Shaping a nanobody against a LuxR-type helix-turn-helix domain

This site asks a binder to satisfy several kinds of chemistry at once. Its helices place greasy side chains beside positively charged ones, while its loops offer polar groups and exposed backbone that give up water when covered. The target is a bacterial HTH luxR-type domain-containing protein, and the binder is a nanobody.

Target sequence: MKRVSPIKALTNREREILKLIAEGNSNKKVARKLGISVRTVEHHRLSIMRKLGVSNTASLIKYAIKAGFADLT

Starting nanobody: QVQLVESGGGLVQAGGSLRLSCAASGFTFSIFLTWWYRQAPGKEREWVAAIFSDDGETWYADSVKGRFTISRDNAKNTVYLQMNSLKPEDTAVYYCNVIAIDPDDDLHRYWGQGTQVTVSA

Backbone model:
Amino acid sequence: MKRVSPIKALTNREREILKLIAEGNSNKKVARKLGISVRTVEHHRLSIMRKLGVSNTASLIKYAIKAGFADLT
Amino acid sequence: QVQLVESGGGLVQAGGSLRLSCAASGFTFSIFLTWWYRQAPGKEREWVAAIFSDDGETWYADSVKGRFTISRDNAKNTVYLQMNSLKPEDTAVYYCNVIAIDPDDDLHRYWGQGTQVTVSA
């Protein structure tokens, strides 16, 4: 089996959530846009952080911006 | 009340320079990240530059790298965009956008009203 890069280990849902977070959306706004609970967003954030090796929202956003994942438009 | 006020736009000839300011006031959460965006008539918005408040690290779009410099004066709570070697294609409304992080590690995003930059040939 080939080794998967950290970003490719994310599910499609996790990538979608990461993009919304990197664009500066609060948990509440992410939940509203995706039609899921805030608690579910928080669970996904923790999963994303573990998979990417980051420990807080600041590091998560920096990672996403440097990886070209954020889009302000 | 939270406010972002952009200033410093204007009319300048190609090859000229302008310095934009984004003054922030009324924030109760830690400002983490400041962006500059621009939007030209009939075009999609594009980000231009970013600065992280924690370590001062910067990011630039390829179209402005080497010509634009983003900086921050923490004492004045103001972010600057120094724009050198301006080209007609830099003509746009320039906006600042601030991301703050609250004590619960959640995001708050704020937008300014924009300042017009016009670069004549």

All structures and outcomes here come from computation, and none from experiment. Numbering runs sequentially along each chain, without an antibody scheme. Changed residues always belong to the binder. Each trial alters the working design, the best so far, and is compared with it.

1. What do D54A, D55S and R109W do together? In CDR2, D54 and D55 form salt bridges with target K62; in CDR3, R109 hydrogen bonds to the target's E23 backbone. Result: the predicted effect is strongly negative, and the starting design stays. The variant cannot be placed reliably on the target. Removing the acids beside K62 is a plausible cause, but the tryptophan may also contribute.

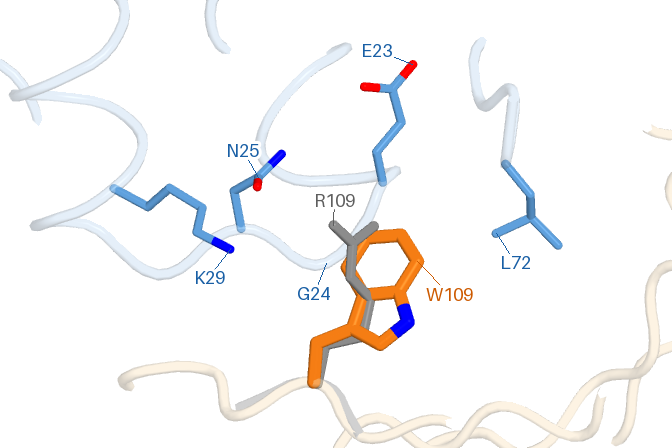
R109W, laid onto the earlier design's pose near target E23, G24 and L72, with the old side chain gray, the new one orange and target residues blue. These views use one predicted model apiece and draw its polar contacts as dashes; the discussion ignores those that don't recur across predictions.

2. What happens with D55W alone? The CDR2 aspartate pairs with the positive charge of target K62. Result: predicted binding is weaker, and the change is dropped. No dependable binding arrangement emerges. A bulky, neutral ring cannot make the salt bridge, which suggests that a small acid suits this position.

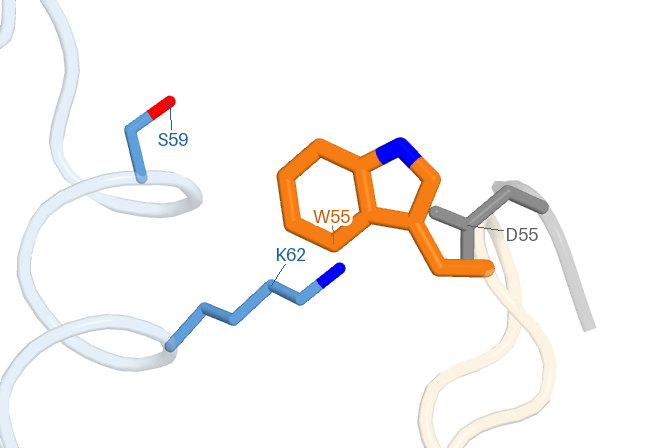
D55W beside target S59 and K62.

3. How does E57Y fare? This CDR2 glutamate makes a salt bridge with target K66. Result: predicted binding is about the same, so E57 stays. The tyrosine lies against K66, and binder W35 gains target F69 while binder F32 loses target K62. Contact between a ring and the lysine's hydrocarbon chain may roughly compensate for the lost charge pair.

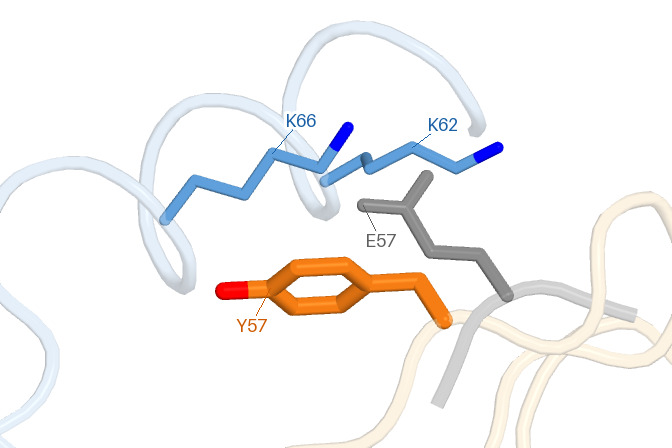
E57Y with target K62 and K66.

4. What follows from L107P? This CDR3 leucine rests against target I21, G24, N25, T57 and I61. Result: the predicted effect is strongly positive, and the variant becomes the working design. Proline gives up I21 and I61, keeps the other contacts and adds a backbone-to-backbone hydrogen bond with target S26. Binder R109 forms a similar bond with target G24, while binder Y37 and I101 reach target T73 and T57, respectively. Proline restricts backbone rotation, so it probably holds CDR3 in a shape that matches the target loop.

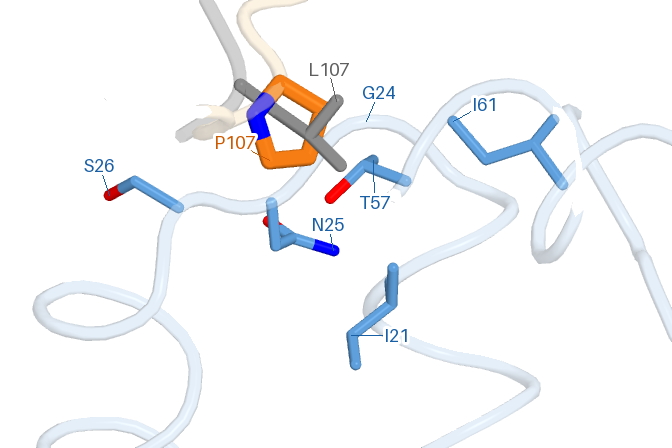
L107P among target I21, G24, N25, S26, T57 and I61.

5. What comes of combining F32S, D105R and P107M? F32, in CDR1, covers target A58, I61 and K62. D105, in CDR3, has a salt bridge to target R45 and hydrogen bonds with target T57, and P107 lies along the target's G24–S26 loop. Result: predicted binding is much weaker, and the set is discarded. Serine retains only A58, arginine brings positive charge close to target R45, and methionine reaches I21 but lacks the S26 bond. Charge repulsion, lost nonpolar contact and a looser loop could each contribute.

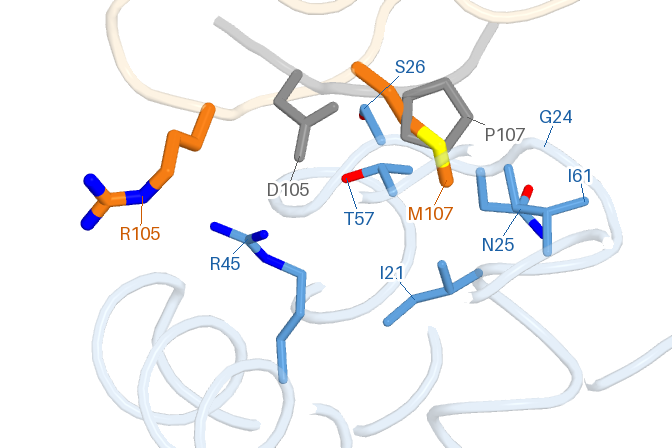
P107M and D105R with target I21, G24, S26, R45 and T57.

6. What does L33M do? This CDR1 leucine only grazes target I61 and I65. Result: the predicted effect is negative, so L33 remains. Methionine makes fuller contact with I65, and the contacts therefore do not explain the decline. Touching more of the target need not improve a design.

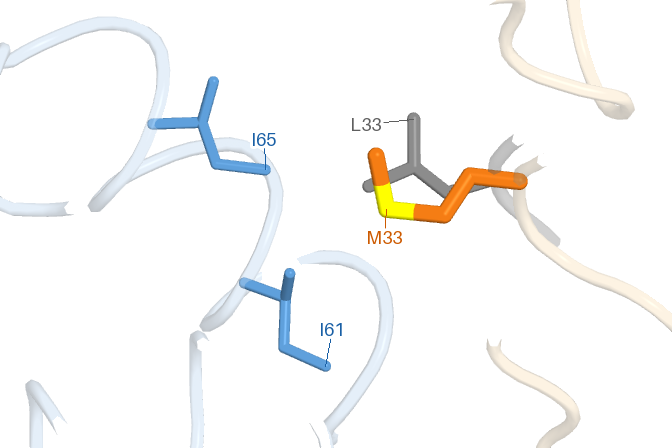
L33M near target I61 and I65.

7. How do F32A, A100S and R109S perform as a group? F32 sits over target A58, I61 and K62, while A100, in CDR3, has no lasting target contact. R109 hydrogen bonds to the target backbone at E23, G24 and L72. Result: predicted binding is weaker, and none is kept. A32 just brushes A58, S100 still has no stable partner, and S109 holds only G24. Binder W35, Y37 and I101 also lose contacts. Shrinking the large side chains probably leaves the interface less well filled, though their shares cannot be separated.

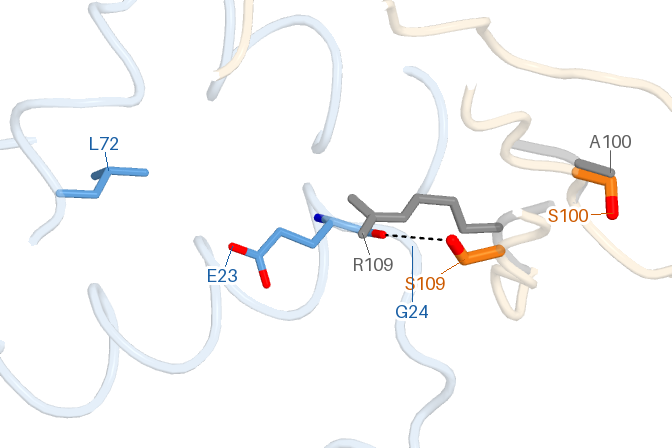
R109S and A100S with target E23, G24 and L72.

8. What is the effect of D54A, I99F and D105G? D54 pairs with target K62, I99 in CDR3 touches target G24, and D105 bonds with target R45 and T57. Result: the working design stays, because the predicted effect is strongly negative. F99 reaches target A22, E23 and I61, but A54 loses its partner and G105 scarcely meets R45 or T57. The missing salt bridges and hydrogen bonds may outweigh anything the ring adds.

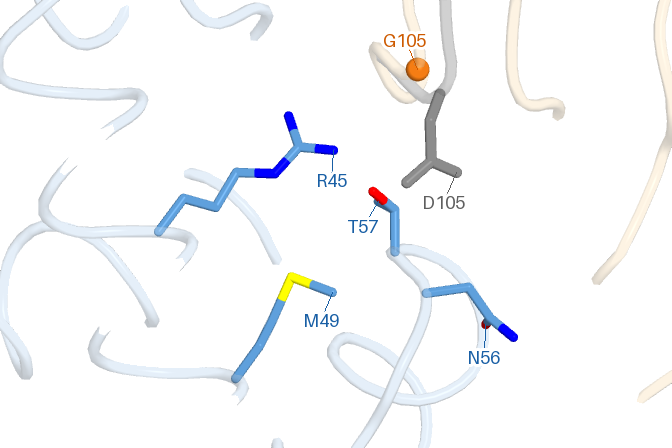
D105G near target R45, N56 and T57.

9. Where do D105T, D106S and R109F lead? Both CDR3 aspartates form salt bridges with target R45; D105 also bonds with target T57, and D106 with the target's N27 backbone. R109 bonds to the target backbone at E23, G24 and L72. Result: predicted binding is far weaker, and the set is dropped. The position of the binder becomes uncertain, so new contacts cannot be read. Leaving target R45 without either acid is one possible cause.

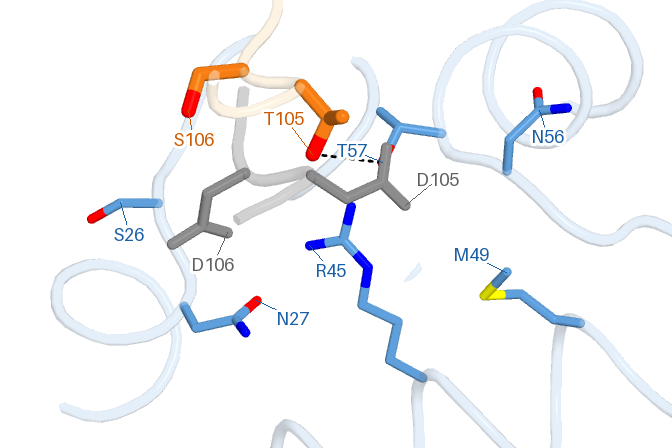
D105T and D106S with target S26, N27, R45 and T57.

10. How does the design respond to W35L? This CDR1 tryptophan spans target I65 and L72. Result: the predicted effect is negative, and W35 is retained. Leucine touches only L72. Binder I101 also loses target A58, and binder R109 its backbone bond with target G24. The broad ring may help seat the whole nanobody in a way that a smaller greasy group cannot.

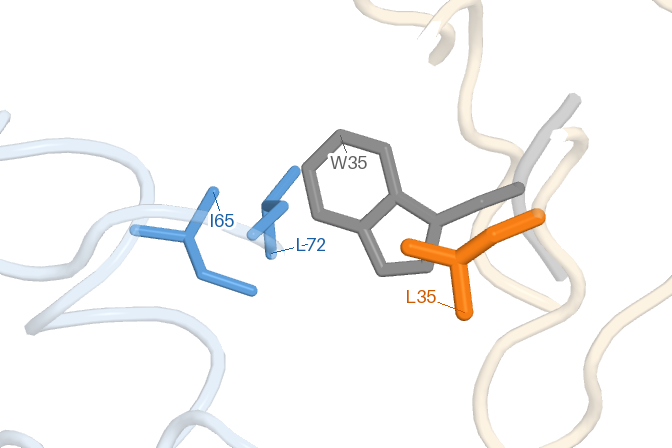
W35L beside target I65 and L72.

11. What happens with P107E? The proline touches target G24, N25 and T57, and its backbone bonds with target S26. Result: predicted binding is much weaker, so proline stays. No trustworthy complex is obtained. Glutamate likely frees the loop while putting charge near the target's nonpolar I21 and I61. Leucine's poorer showing here also fits a preference for a constrained backbone.

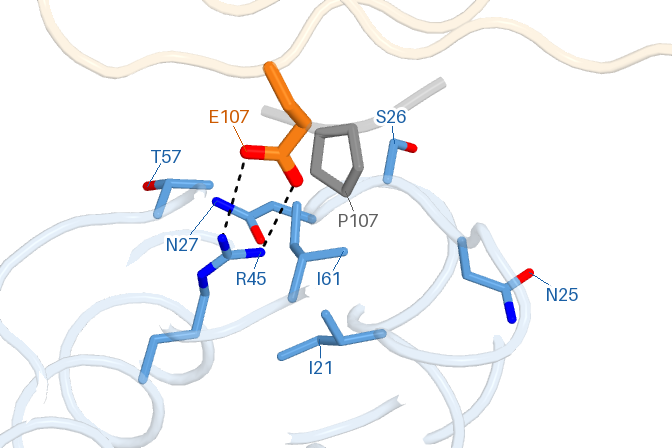
P107E among target I21, N25, S26, T57 and I61.

12. What do F52L, D55P and I99L do together? F52, in CDR2, lies against target K62 and I65, D55 pairs with K62, and I99 meets target G24. Result: the predicted effect is strongly negative, and all are discarded. L52 loses I65, P55 hardly reaches K62, and L99 keeps G24. Binder D54's salt bridge disappears too, as do the backbone bonds from binder P107 and R109 to the target loop. A distorted CDR2 could shift the entire binder, but no single change is isolated.

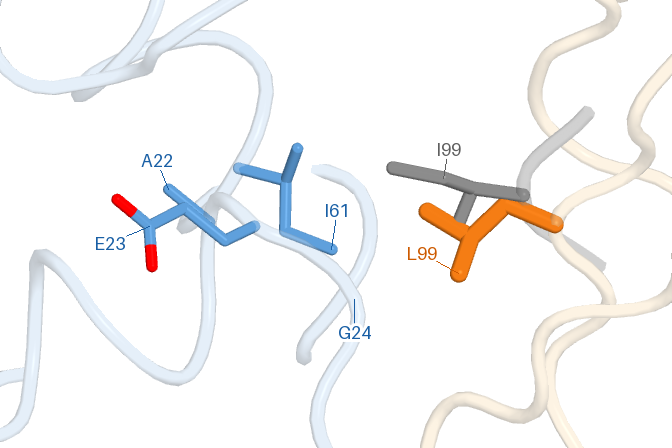
I99L with target A22, E23, G24 and I61.

13. How does D106Q fare? The aspartate touches target S26 and N27, hydrogen bonds to the N27 backbone and forms a salt bridge with target R45. Result: predicted binding is stronger, and Q106 joins the working design. Glutamine gives up the salt bridge but bonds with both the backbone and the side chain of N27. Its longer, neutral amide can donate and accept hydrogen bonds, which may suit N27 better while binder D105 still supplies a charge partner for target R45.

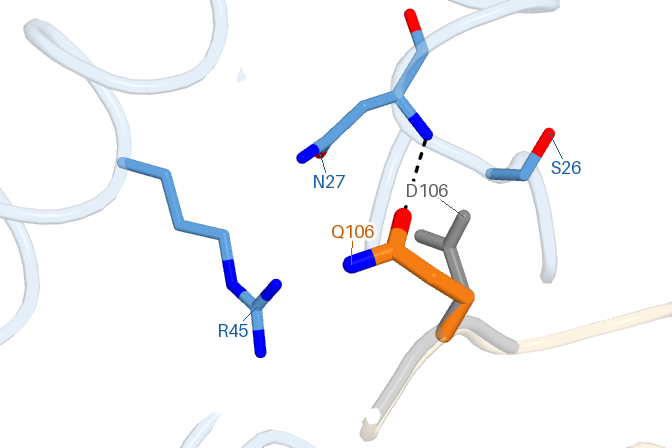
D106Q with target S26, N27 and R45.

14. What does H108Y do? This CDR3 histidine makes only glancing contact with target G24 and S26. Result: the predicted effect is roughly neutral, and H108 stays. Tyrosine settles against S26, while binder R109 loses its hydrogen bond to the target's E23 backbone. The gain and loss may cancel.

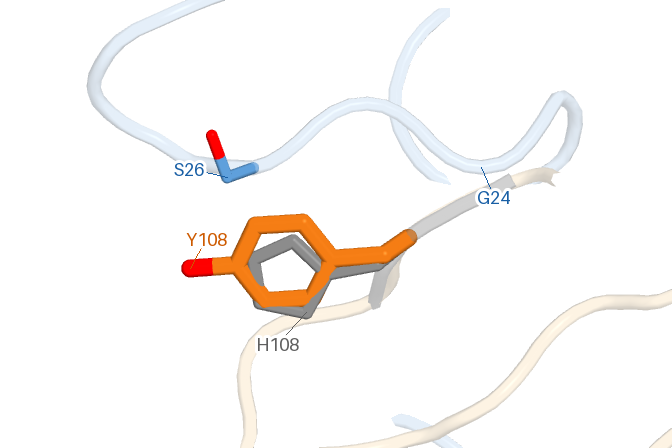
H108Y near target G24 and S26.

15. What follows from Q106L? The glutamine rests on target N27 and hydrogen bonds with it. Result: predicted binding is weaker, so glutamine is kept. Leucine only skims target S26, N27 and R45, and binder P107 loses some contact with S26. Leucine is similar in size but has no polar side-chain group, suggesting that hydrogen bonding matters more here than bulk.

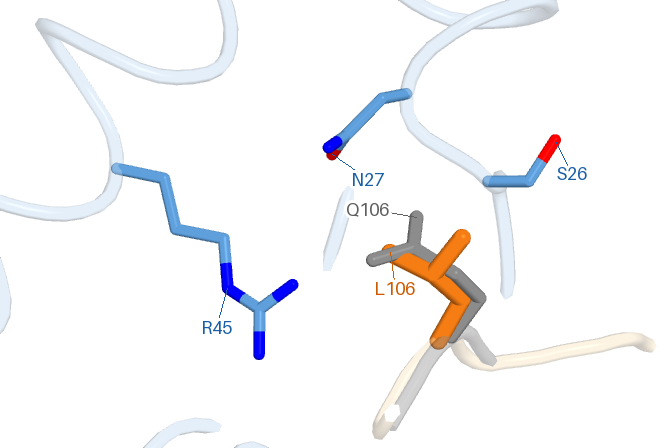
Q106L with target S26, N27 and R45.

16. How does F32E perform? The phenylalanine covers target A58, I61 and K62. Result: the predicted effect is negative, and F32 remains. Glutamate contacts only A58 and forms no salt bridge with K62. Binder I101 slips off A58, and binder R109 loses its backbone bond with target G24. Together with the serine and alanine variants, this suggests that the patch favors a large nonpolar surface despite the nearby lysine.

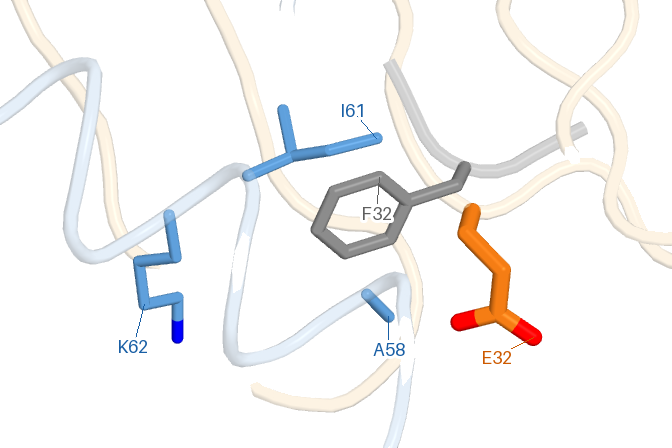
F32E beside target A58, I61 and K62.

17. What comes of F52Y, H108F and R109K? F52 lies against target K62 and I65, H108 grazes target G24 and S26, and R109 touches and hydrogen bonds with target E23 and G24. Result: predicted binding is stronger, and the whole set enters the working design. Y52 preserves the old contacts, F108 rests on S26, and K109 keeps G24 but releases E23. Binder I99 now reaches E23, and binder W35 trades its contact with target I65 for a hydrogen bond to the target's L72 backbone. These conservative changes may refine the fit, but none can be credited individually.

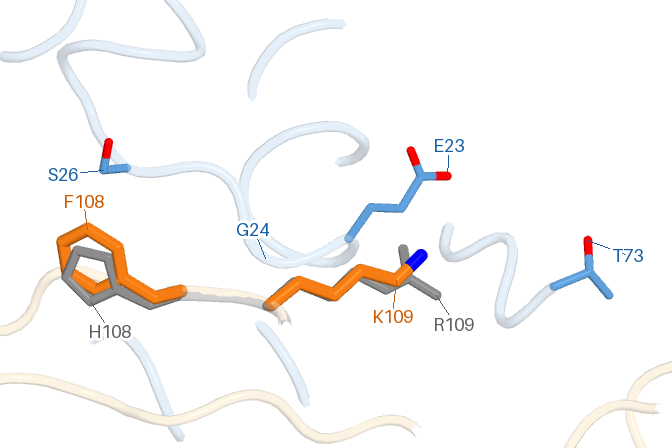
R109K and H108F with target E23, G24, S26 and T73.

The best design overall carries F52Y, D106Q, L107P, H108F and R109K. Its predicted binding is much stronger than that of the starting nanobody, and its interface is modelled with confidence.

Final sequence: QVQLVESGGGLVQAGGSLRLSCAASGFTFSIFLTWWYRQAPGKEREWVAAIYSDDGETWYADSVKGRFTISRDNAKNTVYLQMNSLKPEDTAVYYCNVIAIDPDDQPFKYWGQGTQVTVSA

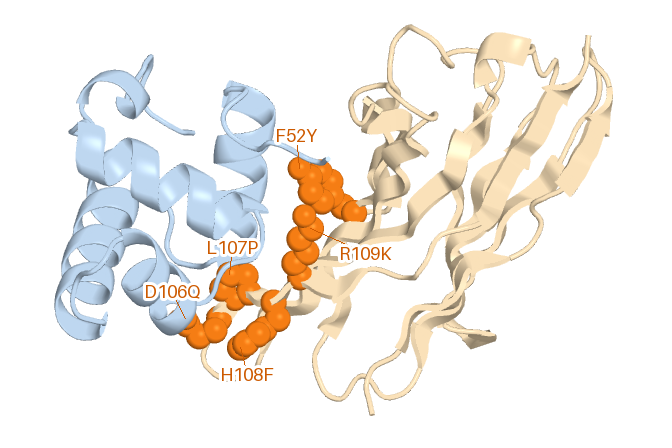
The whole final complex, with the target pale blue, the binder pale orange and side chains that differ from the start as orange spheres.

What does this target want from a binder? Along the target's G24–N27 stretch, the predictions favor a close backbone fit, with proline at binder position 107 and a neutral amide at 106 facing N27. Lysine at 109 keeps the backbone bond to G24, and an aromatic ring at 108 is accommodated against S26.

Around the target's A58, I61, K62, I65 and L72, the predictions favor large aromatic side chains at binder positions 32, 35 and 52. They also favor acids at 54 and 55 for target K62, and aspartate at 105 for target R45 and T57, although the evidence for 54 and 105 comes only from combined changes. Binder position 57 accepts either glutamate or tyrosine.

The predictions argue against shrinking those aromatics, putting acids at 32 or 107, placing positive charge beside target R45, or making 106 greasy. They also caution against judging a change by one contact: an extra touch can accompany a poorer design, and a salt bridge can be given up in a better one.